Reading the interface between an antibody Fv and an Lrp/AsnC regulator

The target is a bacterial transcriptional regulator of the Lrp/AsnC family, possibly a single domain of the full protein. The site is a largely helical surface that mixes nonpolar side chains with amides and arginines, bordered by loops and strands. Every structure and binding effect described here is a computational prediction, and none is a laboratory measurement.

Target sequence: MYRAYILMETLGGKSGEVVRALREISGITVADVVTGPYDVIAVAQGPDQRAIGMLVLNQVRRIPGISKTMTCLAVDS

Starting antibody Fv: VH: QVQLVQSGAEVKKPGASVKVSCKGSGYTFIDYDMHWVRQAPGQRLEWIGEILPLFLNIKYNQKFKGRVTLTVDISASTAYMELSSLRSEDTAVYYCARQEADGEILFLDIWGQGTLVTVSS VL: DVVMTQSPLSLPVTPGEPASISCRSSQSLVNYDGLNQLNWYLQKPGQSPQLLIYGASNRASGVPDRFSGSGSGTDFTLKISRVEAEDVGVYYCMQIWGLPGTFGQGTKVEIK

The two are predicted to dock like this:
């Protein structure tokens, strides 16, 4: 199983709405408002890295209130 | 070579349902969203919806919500579009199309050959 | 819904002459990375649509360089530098950035 961390900046006051929308997406296992340089972090899991990529491009990035995403693939050696 | 091959033409009566299949080959099926689009005679193309096969995330055009169901069979690399409560206005060619990406740009790169569905009494 | 408006709707051309097709969207198609999400398709008589241009200006694989796309935001143009007989058909602009996905009315290009 591949795991990806999706780091998001949101428009002011939108982090809660973004997290609620993320939690409705199949393939998103965790979504939280966080402290630090990003506003929201989500976790995606699946057996195929490209399908996780498409989940981000198609489902996550279209959520209103997001202003930037960065996807970090987990590497467990 | 990447191909999408659709099931054959169908003739249906009003009130019936139709299920169109779209078999993908030459690529890893779960990697790509599948879109469905129709074209009534002499009309513009009309988007029906999309499904991401691995996660089963589905989006429908609101015009069809409640009548259209998108499904996949991953083991057969096949997508299905079922349209219920058919009306004569549903007479159209139905296409499946694969979504590709180049960086952050999304587009439909490969289309099936189309399936004519005729609804007549 | 994002409304896509094409002009002209009918475009008779003489072989070897240029053609230009306009597409206007009711909302900006620029994503937050600054990339245009506008695509162009050709549907030849009796065929499925085929991709010509993606992201406003990128030619799809196998598309001749006589086809070019330009524009940004809400105004986009497809140009054919010299129309050939094989270019006849209906040209559509299309977007799937906003939901639902939408197409323009189509521009029928035909040899006069």
């Amino acid at each position: 199983m591949y795991r990806a961390y999706i780091l998001m900046e949101t428009l002011g006051g939108k982090s809660g709405e973004v997290v609620r929308a993320l939690r409705e997406i199949s393939g998103i296992t965790v979504a939280d408002v966080v402290t630090g340089p990003y506003d929201v972090i989500a976790v995606a899991q699946g057996p195929d890295q490209r399908a996780i990529g498409m989940l981000v491009l198609n489902q996550v990035r279209r959520i209103p209130g997001i202003s930037k995403t960065m996807t970090c693939l987990a590497v467990d050696s | 070579q990447v191909q999408l091959v659709q099931s054959g033409a169908e003739v249906k009566k009003p009130g019936a349902s139709v299920k169109v299949s779209c078999k993908g080959s030459g690529y890893t099926f779960i990697d790509y969203d599948m879109h469905w689009v129709r074209q009534a005679p002499g009309q513009r193309l009309e988007w029906i919806g999309e499904i991401l096969p691995l996660f089963l995330n589905i989006k429908y055009n609101q015009k069809f919500k409640g009548r259209v169901t998108l499904t996949v069979d991953i083991s057969a690399s096949t997508a299905y579009m079922e349209l219920s409560s058919l009306r004569s206005e549903d007479t159209a060619v139905y296409y499946c199309a694969r979504q590709e990406a180049d960086g952050e740009i999304l587009f439909l790169d490969i289309w099936g050959q189309g399936t004519l569905v005729t609804v007549s009494s | 819904d994002v409304v896509m408006t094409q002009s002209p709707l009918s475009l008779p051309v003489t072989p070897g002459e240029p053609a230009s097709i306009s597409c206007r969207s009711s909302q900006s198609l620029v994503n937050y990375d600054g990339l245009n999400q506008l695509n162009w398709y050709l549907q030849k008589p009796g065929q499925s649509p085929q991709l010509l241009i993606y992201g406003a200006s990128n030619r799809a694989s196998g598309v001749p360089d006589r086809f070019s796309g330009s524009g940004s935001g809400t105004d986009f143009t497809l140009k054919i530098s010299r129309v050939e007989a094989e270019d006849v058909g209906v040209y559509y602009c299309m977007q799937i950035w906003g939901l639902p996905g939408t197409f323009g009315q189509g521009t029928k290009v035909e040899i006069k």

Numbering runs sequentially along each chain and follows no antibody scheme. Binder residues carry the label VH or VL, and unlabelled residues belong to the target. Each trial is compared with the working design, the best variant up to that point.

Trial 1. VH N57D is likely a large setback. In the starting design, VH Asn57 of CDR-H2 hydrogen-bonds to the backbone of Ser26 and rests against Ser26 and Gln59. Aspartate has nearly the same shape, but its side chain is charged and cannot donate a hydrogen bond. That may explain the loss, although the variant cannot be placed reliably on the target. The asparagine stays.

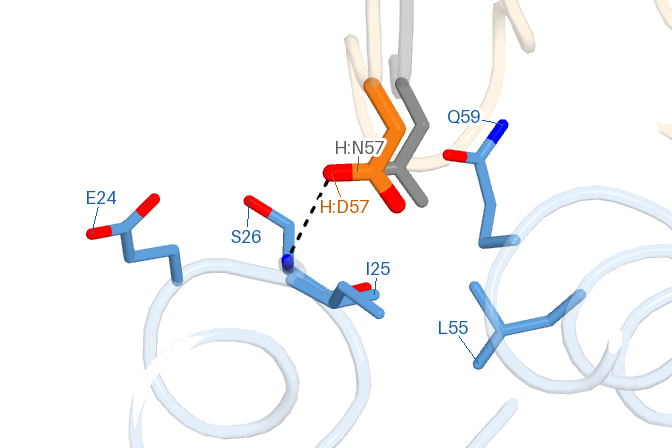
VH N57D near target Ser26 and Gln59, with the old side chain in gray, the new one in orange and target residues in blue. Only one of the repeated predictions is pictured each time, with dashes for its possible hydrogen bonds; the text goes by what most predictions agree on, which may be fewer bonds.

Trial 2. The binder bearing VH F55H is predicted to stick to the target less well than the working design. VH Phe55 lies against Ser26, Gly27, Gln45, Gly46, Ala51, Ile52 and Leu55, and its backbone hydrogen-bonds to Ser26. Histidine's contacts are uncertain, but its smaller, more polar ring probably covers this fairly nonpolar patch less well. It is not kept.

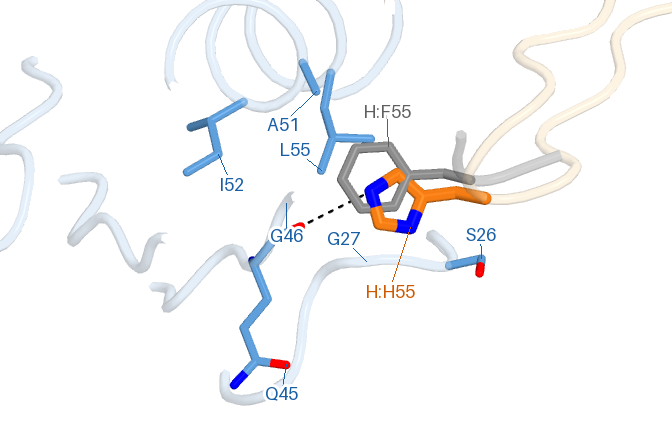
VH F55H among target Ser26, Gly27, Ala51, Ile52 and Leu55.

Trial 3. Put simply, VH D31R/F55I is expected to make this binder hold the target much less tightly. VH Asp31 of CDR-H1 sits against Arg50 and near Asp48, so an arginine could trade one charge repulsion for another. Isoleucine, meanwhile, removes the broad ring of VH Phe55. No dependable structure emerges, and neither substitution can be blamed alone. Both are dropped.

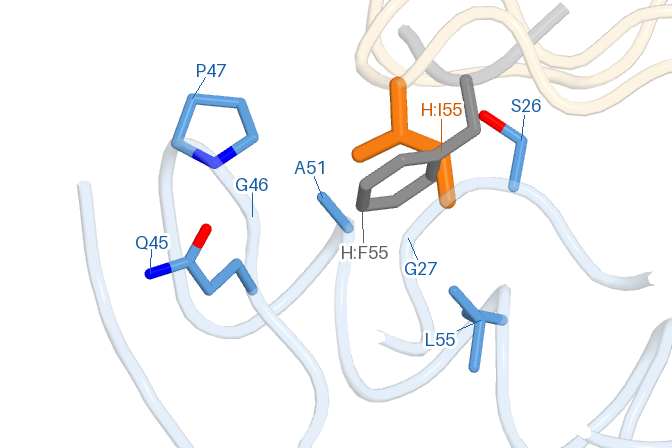
VH F55I with target Ser26, Gly27, Ala51 and Leu55.

Trial 4. VH Y32F is likely a wash. Tyrosine and phenylalanine both lean on Arg50 from this CDR-H1 position, which suggests that the hydroxyl adds little. A hydrogen bond between VH Lys59 and Gln59 disappears at no evident cost. The working design keeps its tyrosine.

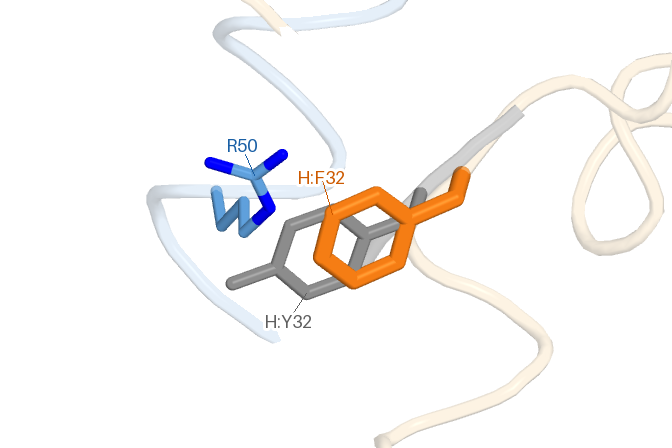
VH Y32F beside target Arg50.

Trial 5. The binder bearing VL I96Q is predicted to stick about as well as the working design. VL Ile96 of CDR-L3 hydrogen-bonds to Arg62 through its backbone, whereas glutamine only grazes that residue. Elsewhere, VH Leu106 gains contact with Asn58 and VH Ala101 loses contact with Met54. These shifts seem to balance out, and isoleucine remains.

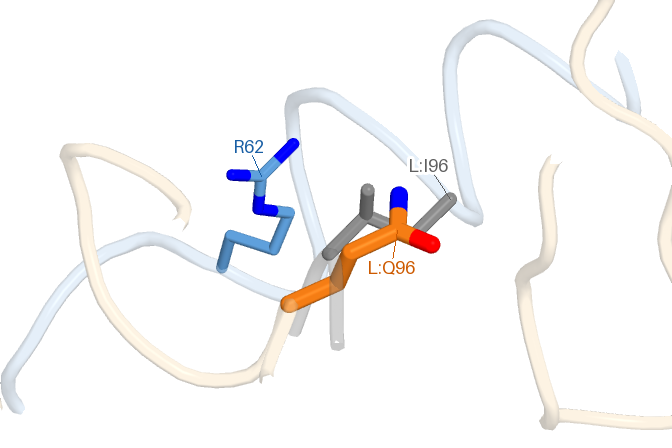
VL I96Q beside target Arg62.

Trial 6. In short, VH T28S leaves predicted binding much as before. VH Thr28 only brushes Asp48, and serine makes no lasting contact with the target, so there is probably little to lose at this edge of the site. VH Ala101 again slips off Met54 without an evident penalty. Threonine is retained.

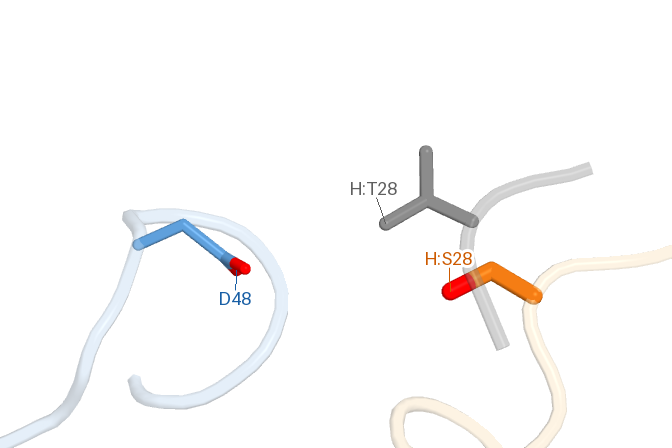
VH T28S with target Asp48.

Trial 7. VH L52I/E100Y is likely a setback. VH Leu52 lies against Met54 and Leu55, while VH Glu100 of CDR-H3 forms a salt bridge with Arg50. Isoleucine branches closer to the backbone and may fit differently, and tyrosine cannot supply the negative charge. The variant's placement is uncertain and either change could be responsible, so neither goes forward.

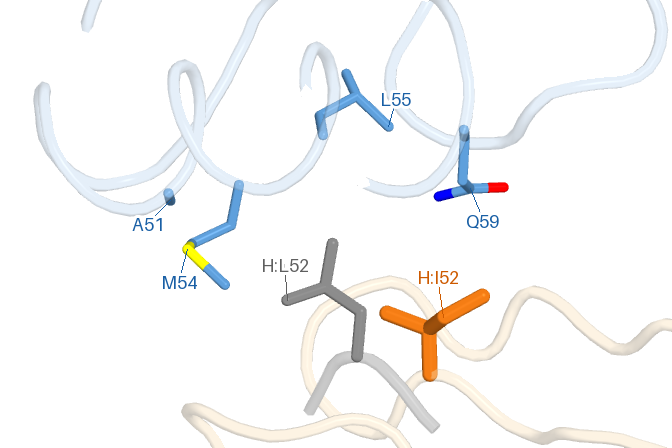
VH L52I near target Ala51, Met54, Leu55 and Gln59.

Trial 8. The binder bearing VH T28Y is expected to stick about as well as the working design. Although much larger than the threonine that skims Asp48, tyrosine finds no steady partner, and the bond from VH Lys59 to Gln59 is lost. Taken with the serine result, this suggests that size matters little here. The working design is unchanged.

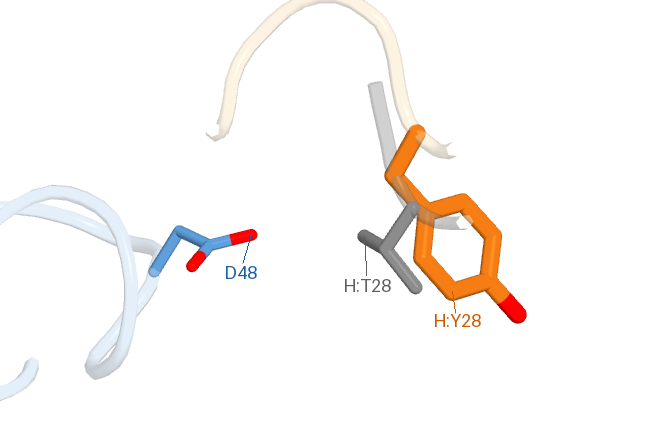
VH T28Y with target Asp48.

Trial 9. Put simply, VH D31Q leaves the modelled grip about the same. Glutamine keeps the contact with Arg50 and replaces a close approach of like charges at Asp48 with a hydrogen bond. That looks favorable locally, but VH Leu52 loses touch with Leu55, which may offset it. Aspartate stays.

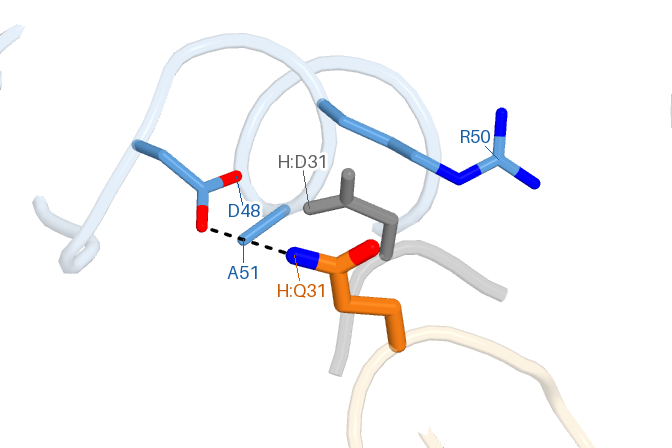
VH D31Q near target Asp48, Arg50 and Ala51.

Trial 10. VH D31L is likely a step backward. The variant has no well-defined bound arrangement, so the reason must be inferred. Aspartate and glutamine can both make polar interactions beside the charged Asp48 and Arg50, whereas leucine cannot. The substitution is set aside.

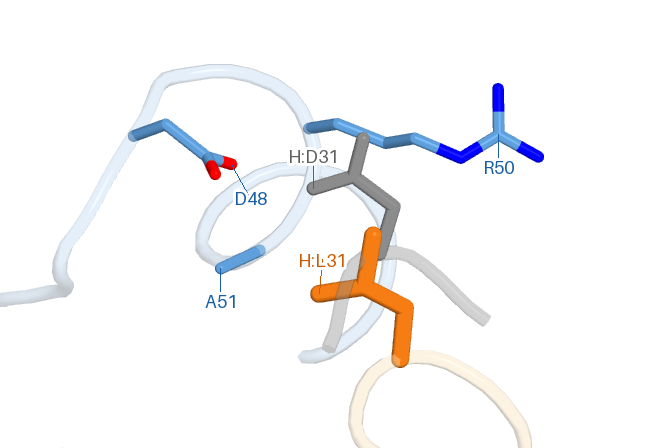
VH D31L near target Asp48, Arg50 and Ala51.

Trial 11. The binder bearing VL Y32Q is predicted to stick far better than the working design. VL Tyr32 of CDR-L1 hydrogen-bonds to the backbone of Arg61 and lies along Arg61, Ser67 and Lys68. Glutamine gives up Lys68, keeps the rest and adds a hydrogen bond to the backbone of Ile66, so its flexible amide seems to suit this exposed main chain. Elsewhere, VL Trp97 settles against Arg61, and VH Asp31 exchanges its closeness to Asp48 for a salt bridge with Arg50. VH Tyr32 loses contact with Arg50, as does VH Leu52 with Leu55. This variant becomes the working design.

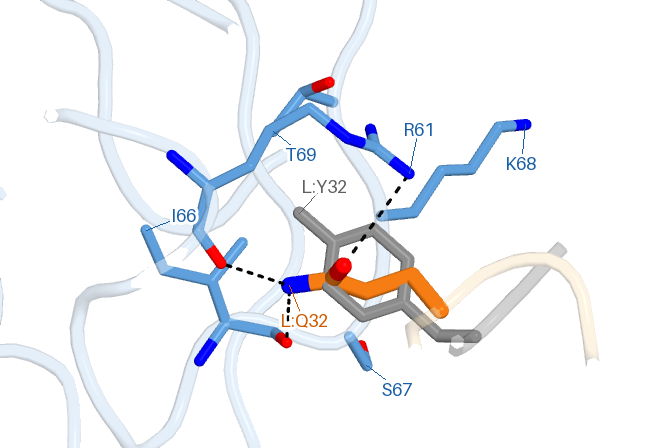
VL Y32Q with target Arg61, Ile66, Ser67 and Lys68.

Trial 12. In short, VH D31L/D33R is expected to make this binder stick far less tightly. The pair removes both the salt bridge from VH Asp31 to Arg50 and the VH Asp33 carboxylate that hydrogen-bonds to Asn58. The new contacts cannot be established. Leucine was already unfavorable alone, and a long, positive side chain facing an arginine-rich site may add to the cost. Neither is kept.

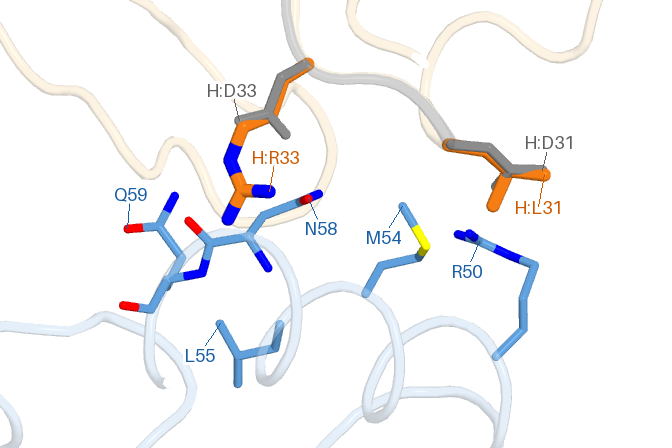
VH D31L/D33R laid onto the earlier design's pose, near target Arg50, Met54 and Asn58.

Trial 13. VH L52F/F55Y is likely an improvement. In the working design, VH Leu52 makes only a glancing contact with Gln59, whereas phenylalanine reaches Met54, whose flexible, sulfur-bearing side chain suits an aromatic ring. VH Tyr55 keeps most of the old ring's contacts, loses Gly46 and adds a hydrogen bond to the backbone of Gln45. Either substitution or both could account for the gain, and they enter the working design together.

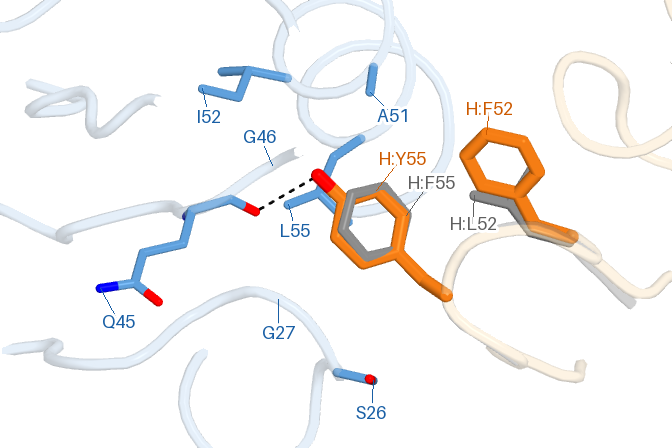
VH L52F/F55Y with target Ser26, Gly27, Gln45, Ala51 and Leu55.

Trial 14. The binder bearing VH L106N is predicted to stick far worse than the working design. VH Leu106 of CDR-H3 rests on Leu57, while asparagine scarcely reaches Leu57 or Met54. VH Tyr55 also loses contact with Ala51. The two side chains are similar in size, so the loss of nonpolar packing is the probable cause. Leucine stays.

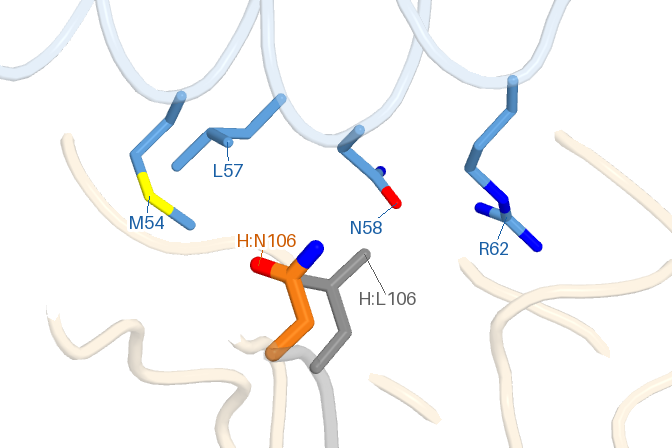
VH L106N near target Met54, Leu57, Asn58 and Arg62.

Trial 15. Put simply, VH D33V is expected to make this binder stick more tightly. Aspartate hydrogen-bonds to Asn58, and valine just nestles against it. A carboxylate is costly to pull out of water, and its hydrogen bond may not repay that cost here. Asn58 still has polar partners in VH Glu50 and VH Gln99. Valine joins the working design.

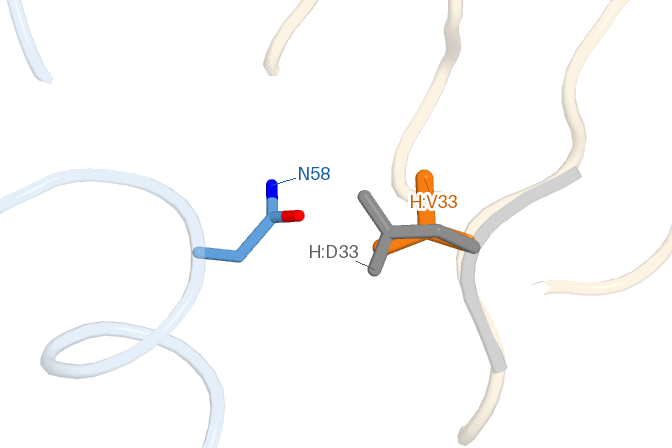
VH D33V beside target Asn58.

Trial 16. VH G103Y is likely a wash. Glycine and tyrosine alike only skim Leu57 from CDR-H3. Hydrogen bonds appear between VH Tyr55 and the Ala51 backbone, VH Lys59 and Gln59, and the VH Ala101 backbone and Asn58. However, VH Asp31 loses its hold on Arg50, and VH Val33 parts from Asn58. The gains and losses apparently cancel, and glycine stays.

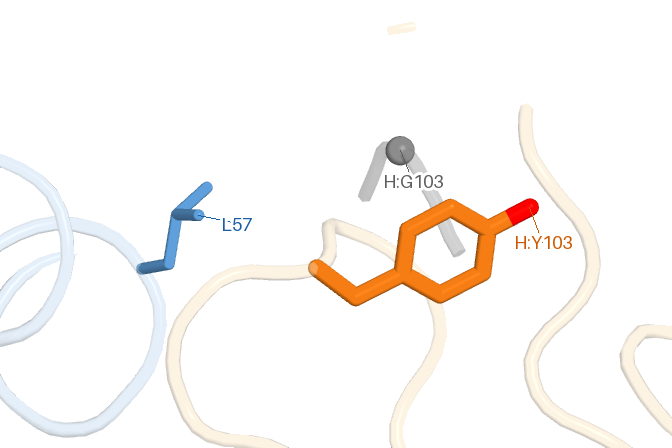
VH G103Y beside target Leu57, with the old binder laid onto the new pose.

The best design in the series is that of trial 15, which combines VH D33V/L52F/F55Y with VL Y32Q. It is predicted to bind far better than the start, and its interface is modelled with confidence.

Final design: VH: QVQLVQSGAEVKKPGASVKVSCKGSGYTFIDYVMHWVRQAPGQRLEWIGEIFPLYLNIKYNQKFKGRVTLTVDISASTAYMELSSLRSEDTAVYYCARQEADGEILFLDIWGQGTLVTVSS VL: DVVMTQSPLSLPVTPGEPASISCRSSQSLVNQDGLNQLNWYLQKPGQSPQLLIYGASNRASGVPDRFSGSGSGTDFTLKISRVEAEDVGVYYCMQIWGLPGTFGQGTKVEIK

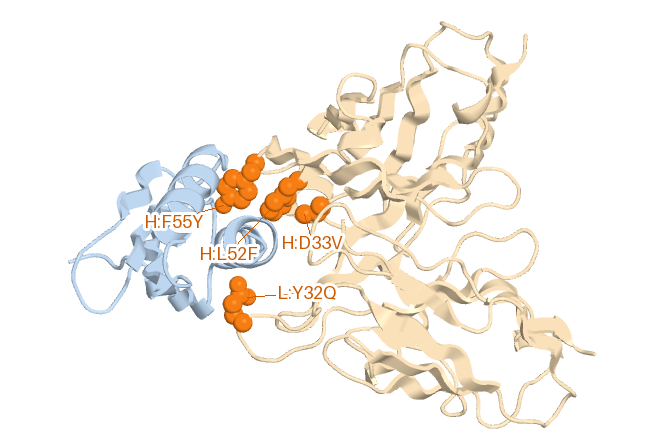
The whole final complex, with the target in pale blue, the binder in pale orange and side chains that differ from the start as orange spheres.

Against this target, the predictions favor nonpolar contact along the helix: leucine at VH 106 for Leu57, compact valine at VH 33 for Asn58, and the jointly tested VH Phe52 and VH Tyr55 for Met54, Ala51 and Leu55. Where the target exposes its backbone, they favor neutral amides, with VH Asn57 at Ser26 and VL Gln32 at Arg61 and Ile66. In the final model, VH Glu104 and VL Asp33 pair with Arg61, VH Glu50 pairs with Arg62, and VL Trp97 lies against both arginines, although no trial tests these positions.

The substitutions tried at VH 28, VH 32, VH 103 and VL 96 make little predicted difference, and VH 31 accepts either aspartate or glutamine. The predictions argue against aspartate at VH 57, asparagine at VH 106, histidine at VH 55 and leucine at VH 31. They also suggest caution with arginine at VH 31 or VH 33 and with losing the acid at VH 100, though that evidence comes only from paired substitutions.